# Fitting a helical minibinder to a DoxX family protein

A lone tryptophan stands out on this site of a DoxX family protein from Acetobacteraceae, among helices rich in leucine and dotted with polar and charged side chains. The binder is an 81-residue miniprotein of three helices. All structures and shifts in binding described here come from computation, not measurement.

Target sequence: MSKYRPSIWHSIIGLGFAAAGISKLLAVAPQRELFESWGWSKRDMQTIGASELLGAALVVTRSTQRVGAVLLSASSLCVLTTELRHGNDALVTPRTGMLLAALSGLLKIG

Starting binder: DEYYNDLARGLFDEAIERMREVRAETGSPRTKRLASKVELTLKLAKAAHEEMVAQGADSPGAEARVPAANFHLFHFVFHHD

Modelled complex:
């Protein structure tokens, strides 16, 4: 049994959040328009994107996986709450899945 | 590491409380329903997380079982009325 085998789930989490973070850092139109509808600045959107990308990098690294999971959980909760408060109901379901995935990354296994 | 187990519990609790706040603030029945679904999913995921903590970290494959169980719970809650 290998105590140091990389987790498939942490890699999946990392890939998904990295894609989300990059889309916000590049200010792609769907993300930019969404955050503008909330009254959030481009800087605010890119701050969330940087958090997602940093969290993704941390979560795929064994020594920092749980720190990354904390950052991703906090970022996702902030976005989920905002989506609910602004009535972006179609976005709630996928963001809930992302939050749940990030929270599952806090579990120590091994 | 008890620190991260306590932190995870706190994050679940904060998320659950956030959903209760949204449900209390909104006048939209649809938003109330969605917030309740999210809250239920978080409560079930928290219970699964606590079960894994109680069982310890000596079970092979636990990394795959907990995410898989959470995904099934998420699918069940959001695909049933």
């Amino acid at each position: 049994m290998s105590k140091y085998r990389p987790s498939i789930w942490h890699s999946i989490i990392g890939l998904g959040f990295a894609a989300a973070g990059i889309s916000k850092l590049l200010a792609v139109a769907p993300q930019r328009e969404l955050f503008e509808s909330w009254g959030w600045s481009k800087r605010d959107m890119q701050t969330i994107g940087a958090s997602e990308l940093l969290g993704a990098a941390l979560v795929v690294t064994r020594s920092t996986q749980r720190v990354g999971a904390v950052l991703l959980s906090a970022s996702s909760l902030c976005v989920l709450t905002t989506e609910l408060r602004h009535g972006n109901d179609a976005l709630v379901t996928p963001r809930t899945g992302m939050l749940l995935a990030a929270l599952s990354g806090l579990l120590k296994i091994g | 590491d008890e620190y991260y187990n306590d932190l995870a519990r706190g994050l679940f609790d904060e998320a659950i409380e956030r959903m209760r706040e949204v449900r209390a603030e909104t006048g939209s029945p649809r938003t109330k329903r969605l917030a309740s679904k999210v809250e239920l999913t978080l409560k079930l995921a928290k219970a699964a997380h606590e079960e894994m903590v109680a069982q310890g970290a000596d079970s092979p494959g636990a990394e795959a079982r907990v995410p898989a169980a959470n995904f099934h719970l998420f699918h069940f809650v959001f695909h049933h009325d």

At the outset, binder helix 1 runs from target R66 to R85, helix 2 from target D89 to L107, and helix 3 from target W9 to T93. Each step alters the best design so far.

## Step 1: A57N

Against the starting design, A57N is predicted to bind about equally well. The binder's loop alanine rests on target I109, whereas asparagine only grazes target G110. The original contact appears dispensable, but nothing improves, so alanine stays.

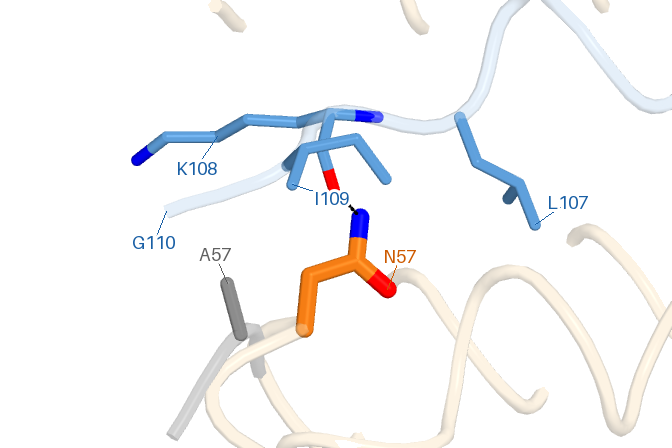
A57N beside target L107, K108, I109 and G110, with the old side chain gray, the new one orange and target residues blue. These views use one predicted model apiece and draw its polar contacts as dashes; some don't hold up in repeat predictions, and the text doesn't count them.

## Step 2: F78A

The predicted effect of F78A is an increase in binding. On helix 3, phenylalanine lies against target T93 and T96, while alanine scarcely reaches T93. Elsewhere, binder V66 gains target I109, and binder N70 meets target W9 and hydrogen-bonds to the backbone of target A101. Removing the ring may let the helix settle closer. The change is kept.

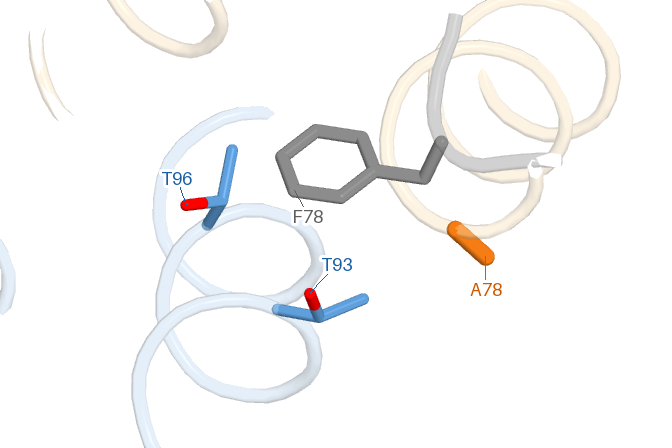
F78A with target T93 and T96.

## Step 3: F12L

Introducing F12L is expected to lower binding sharply. Either helix 1 side chain contacts target L103, but with leucine, binder V66 loses target I109, binder V77 loses target T96, and binder N70 loses its hydrogen bond. The larger ring may brace the pose that seats helix 3. Phenylalanine stays.

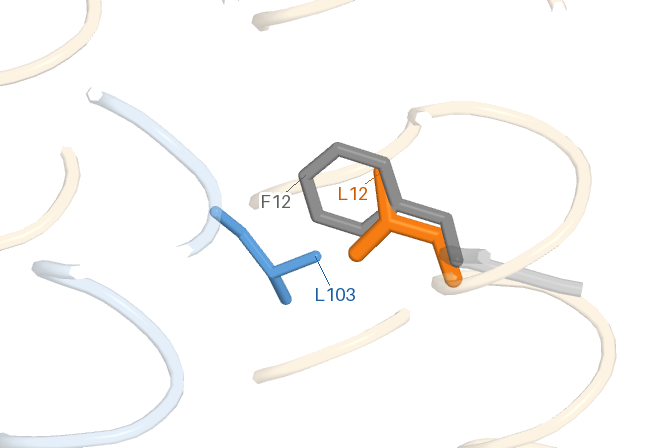
F12L with target L103.

## Step 4: R18L

If R18L is made, modelled binding is comparable. Both helix 1 residues lean on target L77, suggesting that leucine can stand in for arginine's hydrocarbon stem. Binder T31 gains a hydrogen bond to target D89 without evident benefit, and arginine is retained.

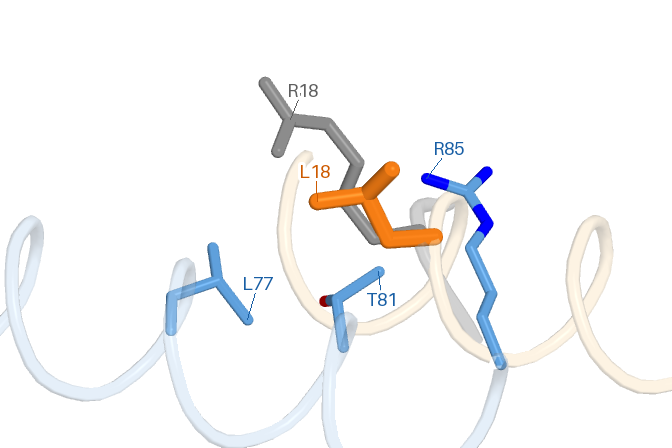
R18L among target L77, T81 and R85.

## Step 5: L73Y

Compared with the best design so far, L73Y is predicted to bind worse. Both residues only brush target L100 from helix 3, while binder V77 shifts from target T96 to T93. The bulkier ring may disturb neighboring packing, and the change is dropped.

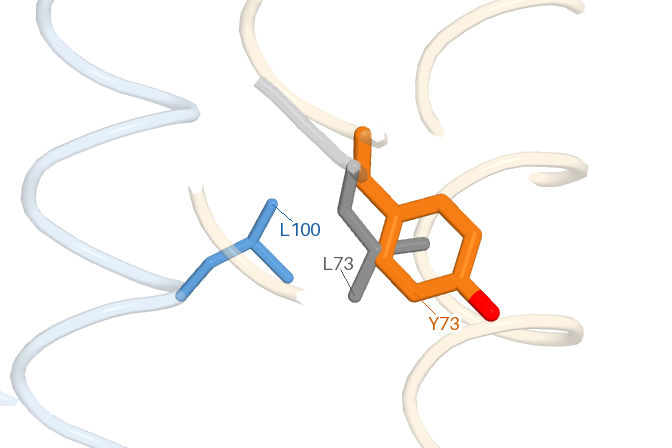
L73Y near target L100.

## Step 6: P67M

For P67M, computed binding increases. Methionine keeps proline's contact with target W9, binder E63 and V66 join it against that tryptophan, and E63 hydrogen-bonds to its backbone. Proline lacks an amide hydrogen and constrains the chain, so replacing it plausibly lets helix 3 fit around W9. Methionine is carried forward.

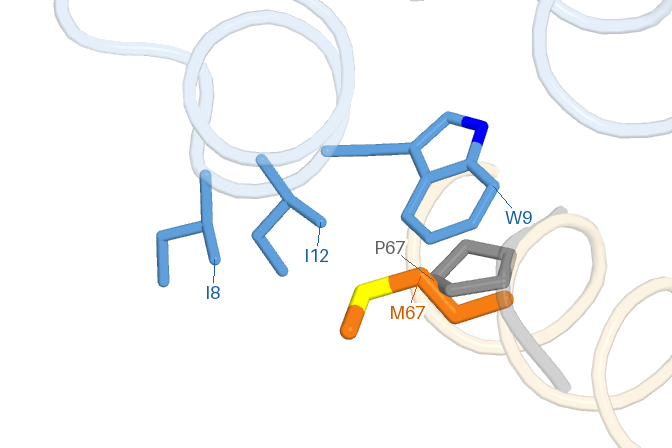
P67M with target I8, W9 and I12.

## Step 7: V77L

Introducing V77L is expected to leave binding much as it is. The longer helix 3 side chain reaches target T93 as well as T96, while binder D1 stops pressing against target K108. The extra reach brings no clear advantage, so valine stays.

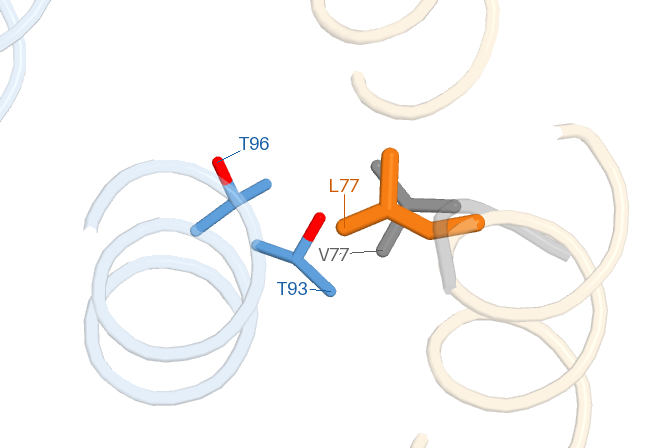
V77L with target T93 and T96.

## Step 8: M52L

With M52L, predicted binding is comparable. Leucine replaces methionine on helix 2 as a similarly hydrophobic partner for target L107. Binder D1 loses its packing and salt bridge with target K108, apparently at little cost. The change is not taken up.

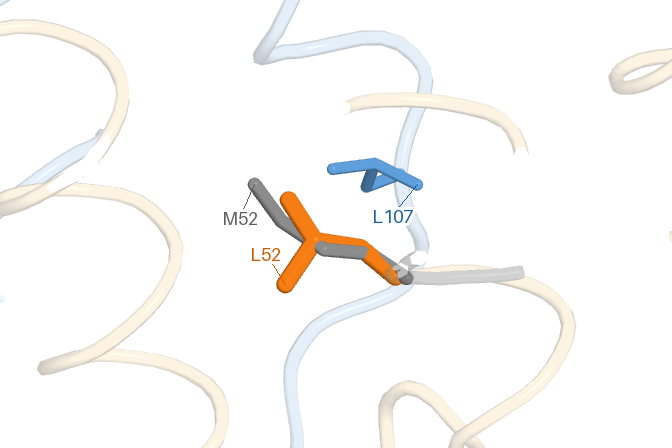
M52L beside target L107.

## Step 9: D6E

Set against the best design so far, D6E is computed to be about equivalent. Neither acidic side chain makes lasting contact with the target from this helix 1 position, which probably explains the indifference. Aspartate remains.

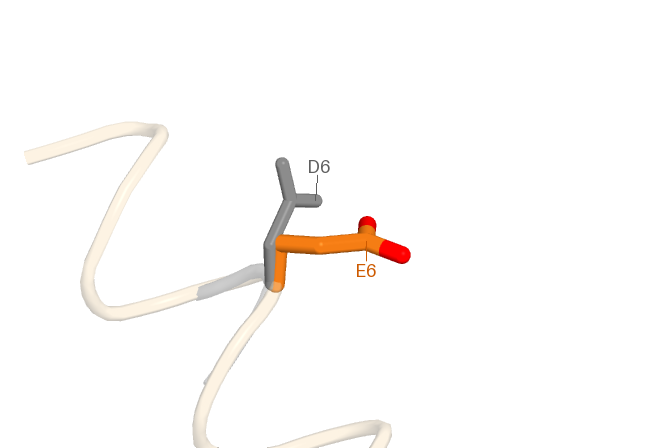
D6E, with no target residue near enough to draw.

## Step 10: F74Y

The prediction for F74Y is essentially no shift in binding. Both rings sit against target T93 and G97 from helix 3, so the added hydroxyl seems tolerated. Binder D1 loses its packing against target K108, and phenylalanine is retained.

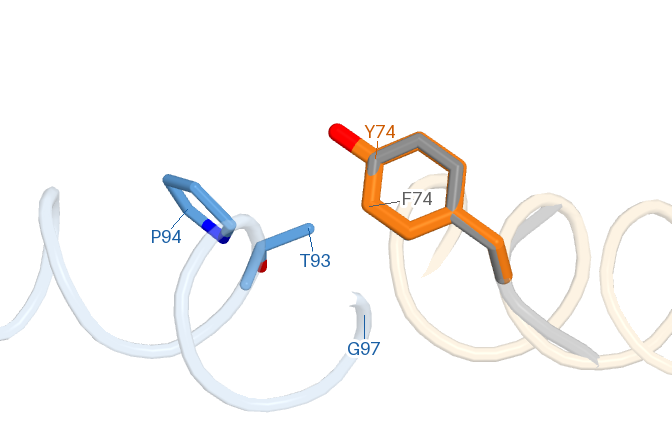
F74Y with target T93, P94 and G97.

## Step 11: D1Y

Introducing D1Y is predicted to weaken binding greatly. The binder's N-terminal aspartate forms salt bridges with target R66 and K108. Neutral tyrosine finds no stable partner, and binder N70 loses its hydrogen bond to target A101. Since the K108 bridge proves expendable in step 8, pairing with R66 may matter more. Aspartate stays.

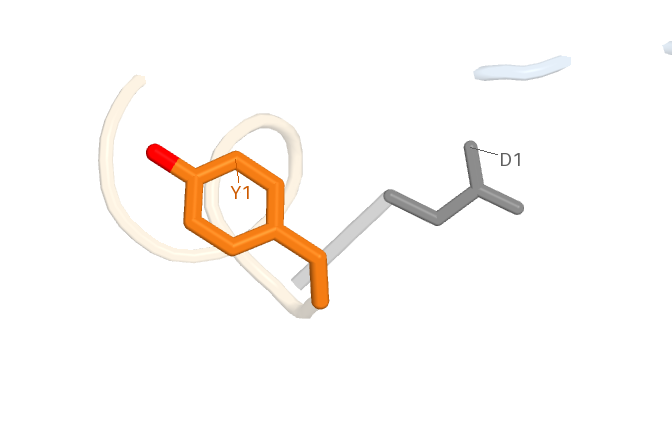
D1Y, with the old binder overlaid on the new pose and no target residue close enough to show.

## Step 12: F74S

If F74S is made, binding is expected to be poorer. Serine gives up the ring's packing against target T93 and G97 and merely skims G97 and L100, although binder V77 picks up T93. Together with step 10, this suggests that the position needs bulk, which either aromatic ring supplies. Serine is discarded.

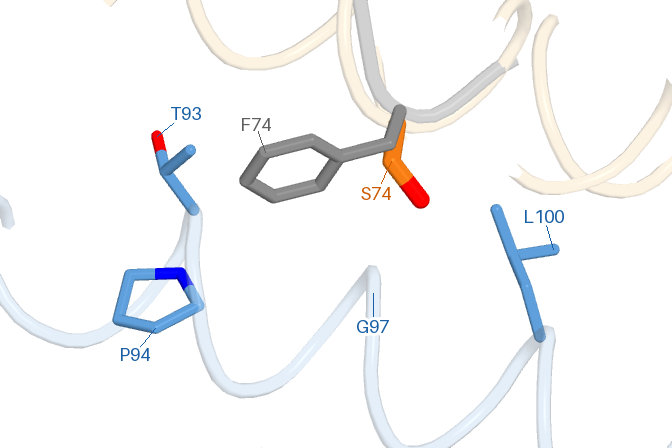
F74S among target T93, P94, G97 and L100.

## Step 13: R18P

The R18P variant is predicted to roughly match the best design so far. Proline makes only glancing contact with target L77 and T81. Binder T31 gains a hydrogen bond to target D89, while binder D1 and L11 lose packing against target K108 and L103, respectively. Proline usually strains a helix, and the contacts do not explain its tolerance here. Arginine stays.

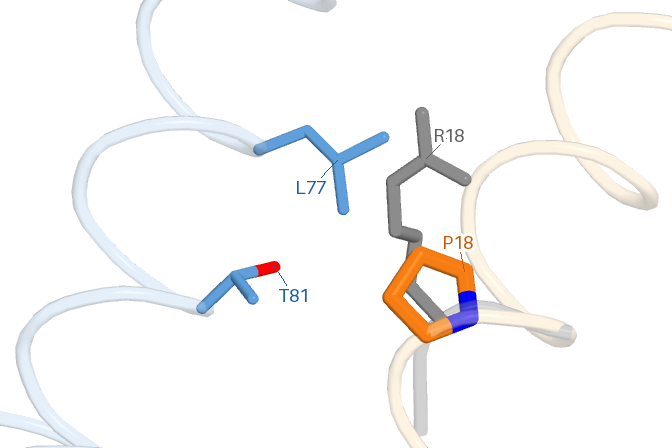
R18P near target L77 and T81.

## Step 14: Y4W

For Y4W, modelled binding rises. Tyrosine on helix 1 contacts target R66, whereas tryptophan also covers target V67, V70 and L106. The broader ring probably buries more of this hydrophobic patch. Although binder D1 lets go of target K108, the change is kept.

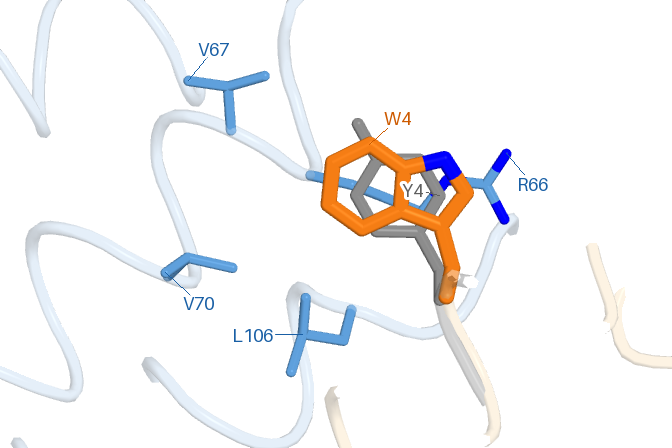
Y4W with target R66, V67, V70 and L106.

## Step 15: T41K

Introducing T41K is expected to reduce binding severely. Threonine on helix 2 nestles against target L100, while lysine hardly engages target T93, T96 or L100. Binder D1 regains target K108, but binder L11 loses target V70, binder V66 loses target I109, and the N70 hydrogen bond to target A101 disappears. A long, charged side chain probably fits this hydrophobic spot badly. Threonine remains.

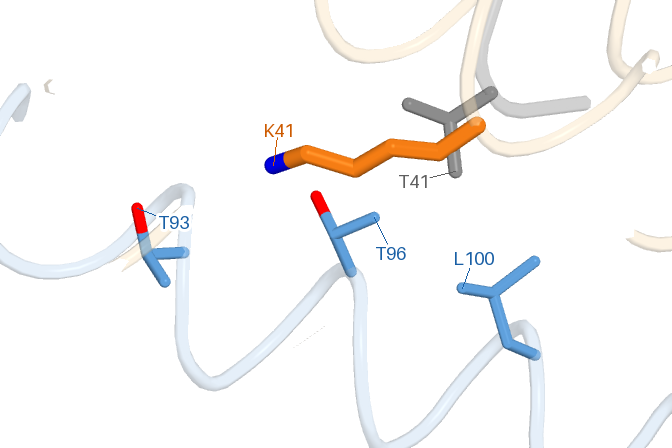
T41K with target T93, T96 and L100.

## Step 16: A45G+M52V

If A45G+M52V is made, predicted binding is better. On helix 2, glycine is as marginal to target L100 as alanine, and valine preserves the contact with target L107. Binder L42 and L73 gain target L99 and L100, respectively, while binder W4 loses target V67 and L106 and binder L11 loses target V70. Smaller side chains may let the bundle reseat, but neither change can be credited alone. Both are carried forward.

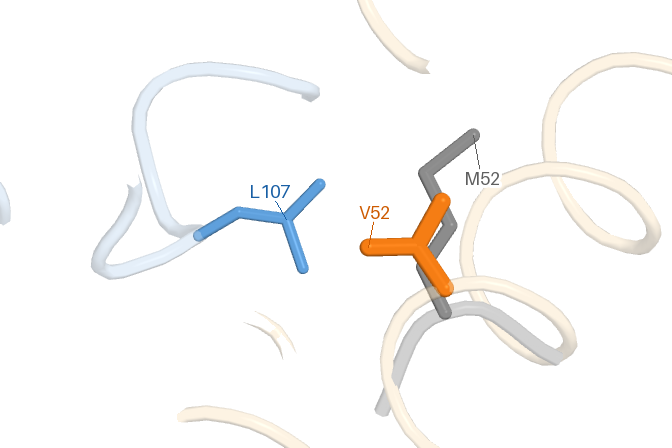
M52V beside target L107.

## Step 17: V22T

Weighed against the best design so far, V22T has about the same computed binding. This helix 1 position trades target R85 for L84, and the similar shapes of valine and threonine may account for the even result. Valine stays.

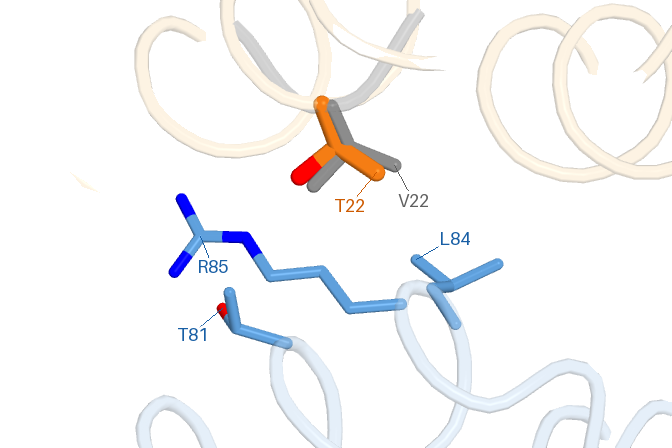
V22T with target T81, L84 and R85.

## The resulting design

The best design overall comes from step 16 and carries Y4W+A45G+M52V+P67M+F78A. It is predicted to bind far better than the start, with a confidently modelled interface.

Final binder: DEYWNDLARGLFDEAIERMREVRAETGSPRTKRLASKVELTLKLGKAAHEEVVAQGADSPGAEARVMAANFHLFHFVAHHD

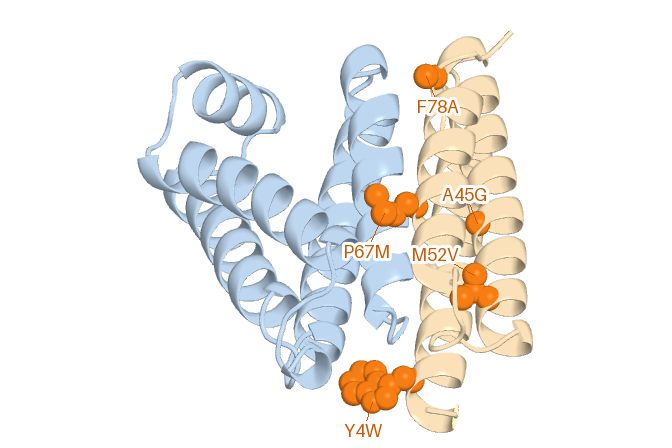
The whole final complex, with the target pale blue, the binder pale orange and side chains that differ from the start as orange spheres.

## What this target wants from a binder

The predictions favor a hydrophobic face flanked by salt bridges, from binder D1 to target R66 and from binder E25 to target R85. They prefer large rings at three binder positions: tryptophan at 4 against target R66, phenylalanine at 12 against target L103, and phenylalanine or tyrosine at 74 against target T93.

Around target W9, they favor methionine over proline at binder position 67, supported by binder E63, V66, N70 and F71. The hydrogen bond from N70 to the backbone of target A101 vanishes in every variant predicted to be far worse, so it may mark a well-seated helix 3.

Elsewhere on the binder, compact side chains fare better: threonine at 41, alanine at 78, and glycine at 45 together with valine at 52. Positions 6, 18, 22, 57 and 77 tolerate the changes tried. The predictions argue against replacing the terminal acid with tyrosine, removing the rings at 12 or 74, and facing target L100 with lysine at 41 or tyrosine at 73.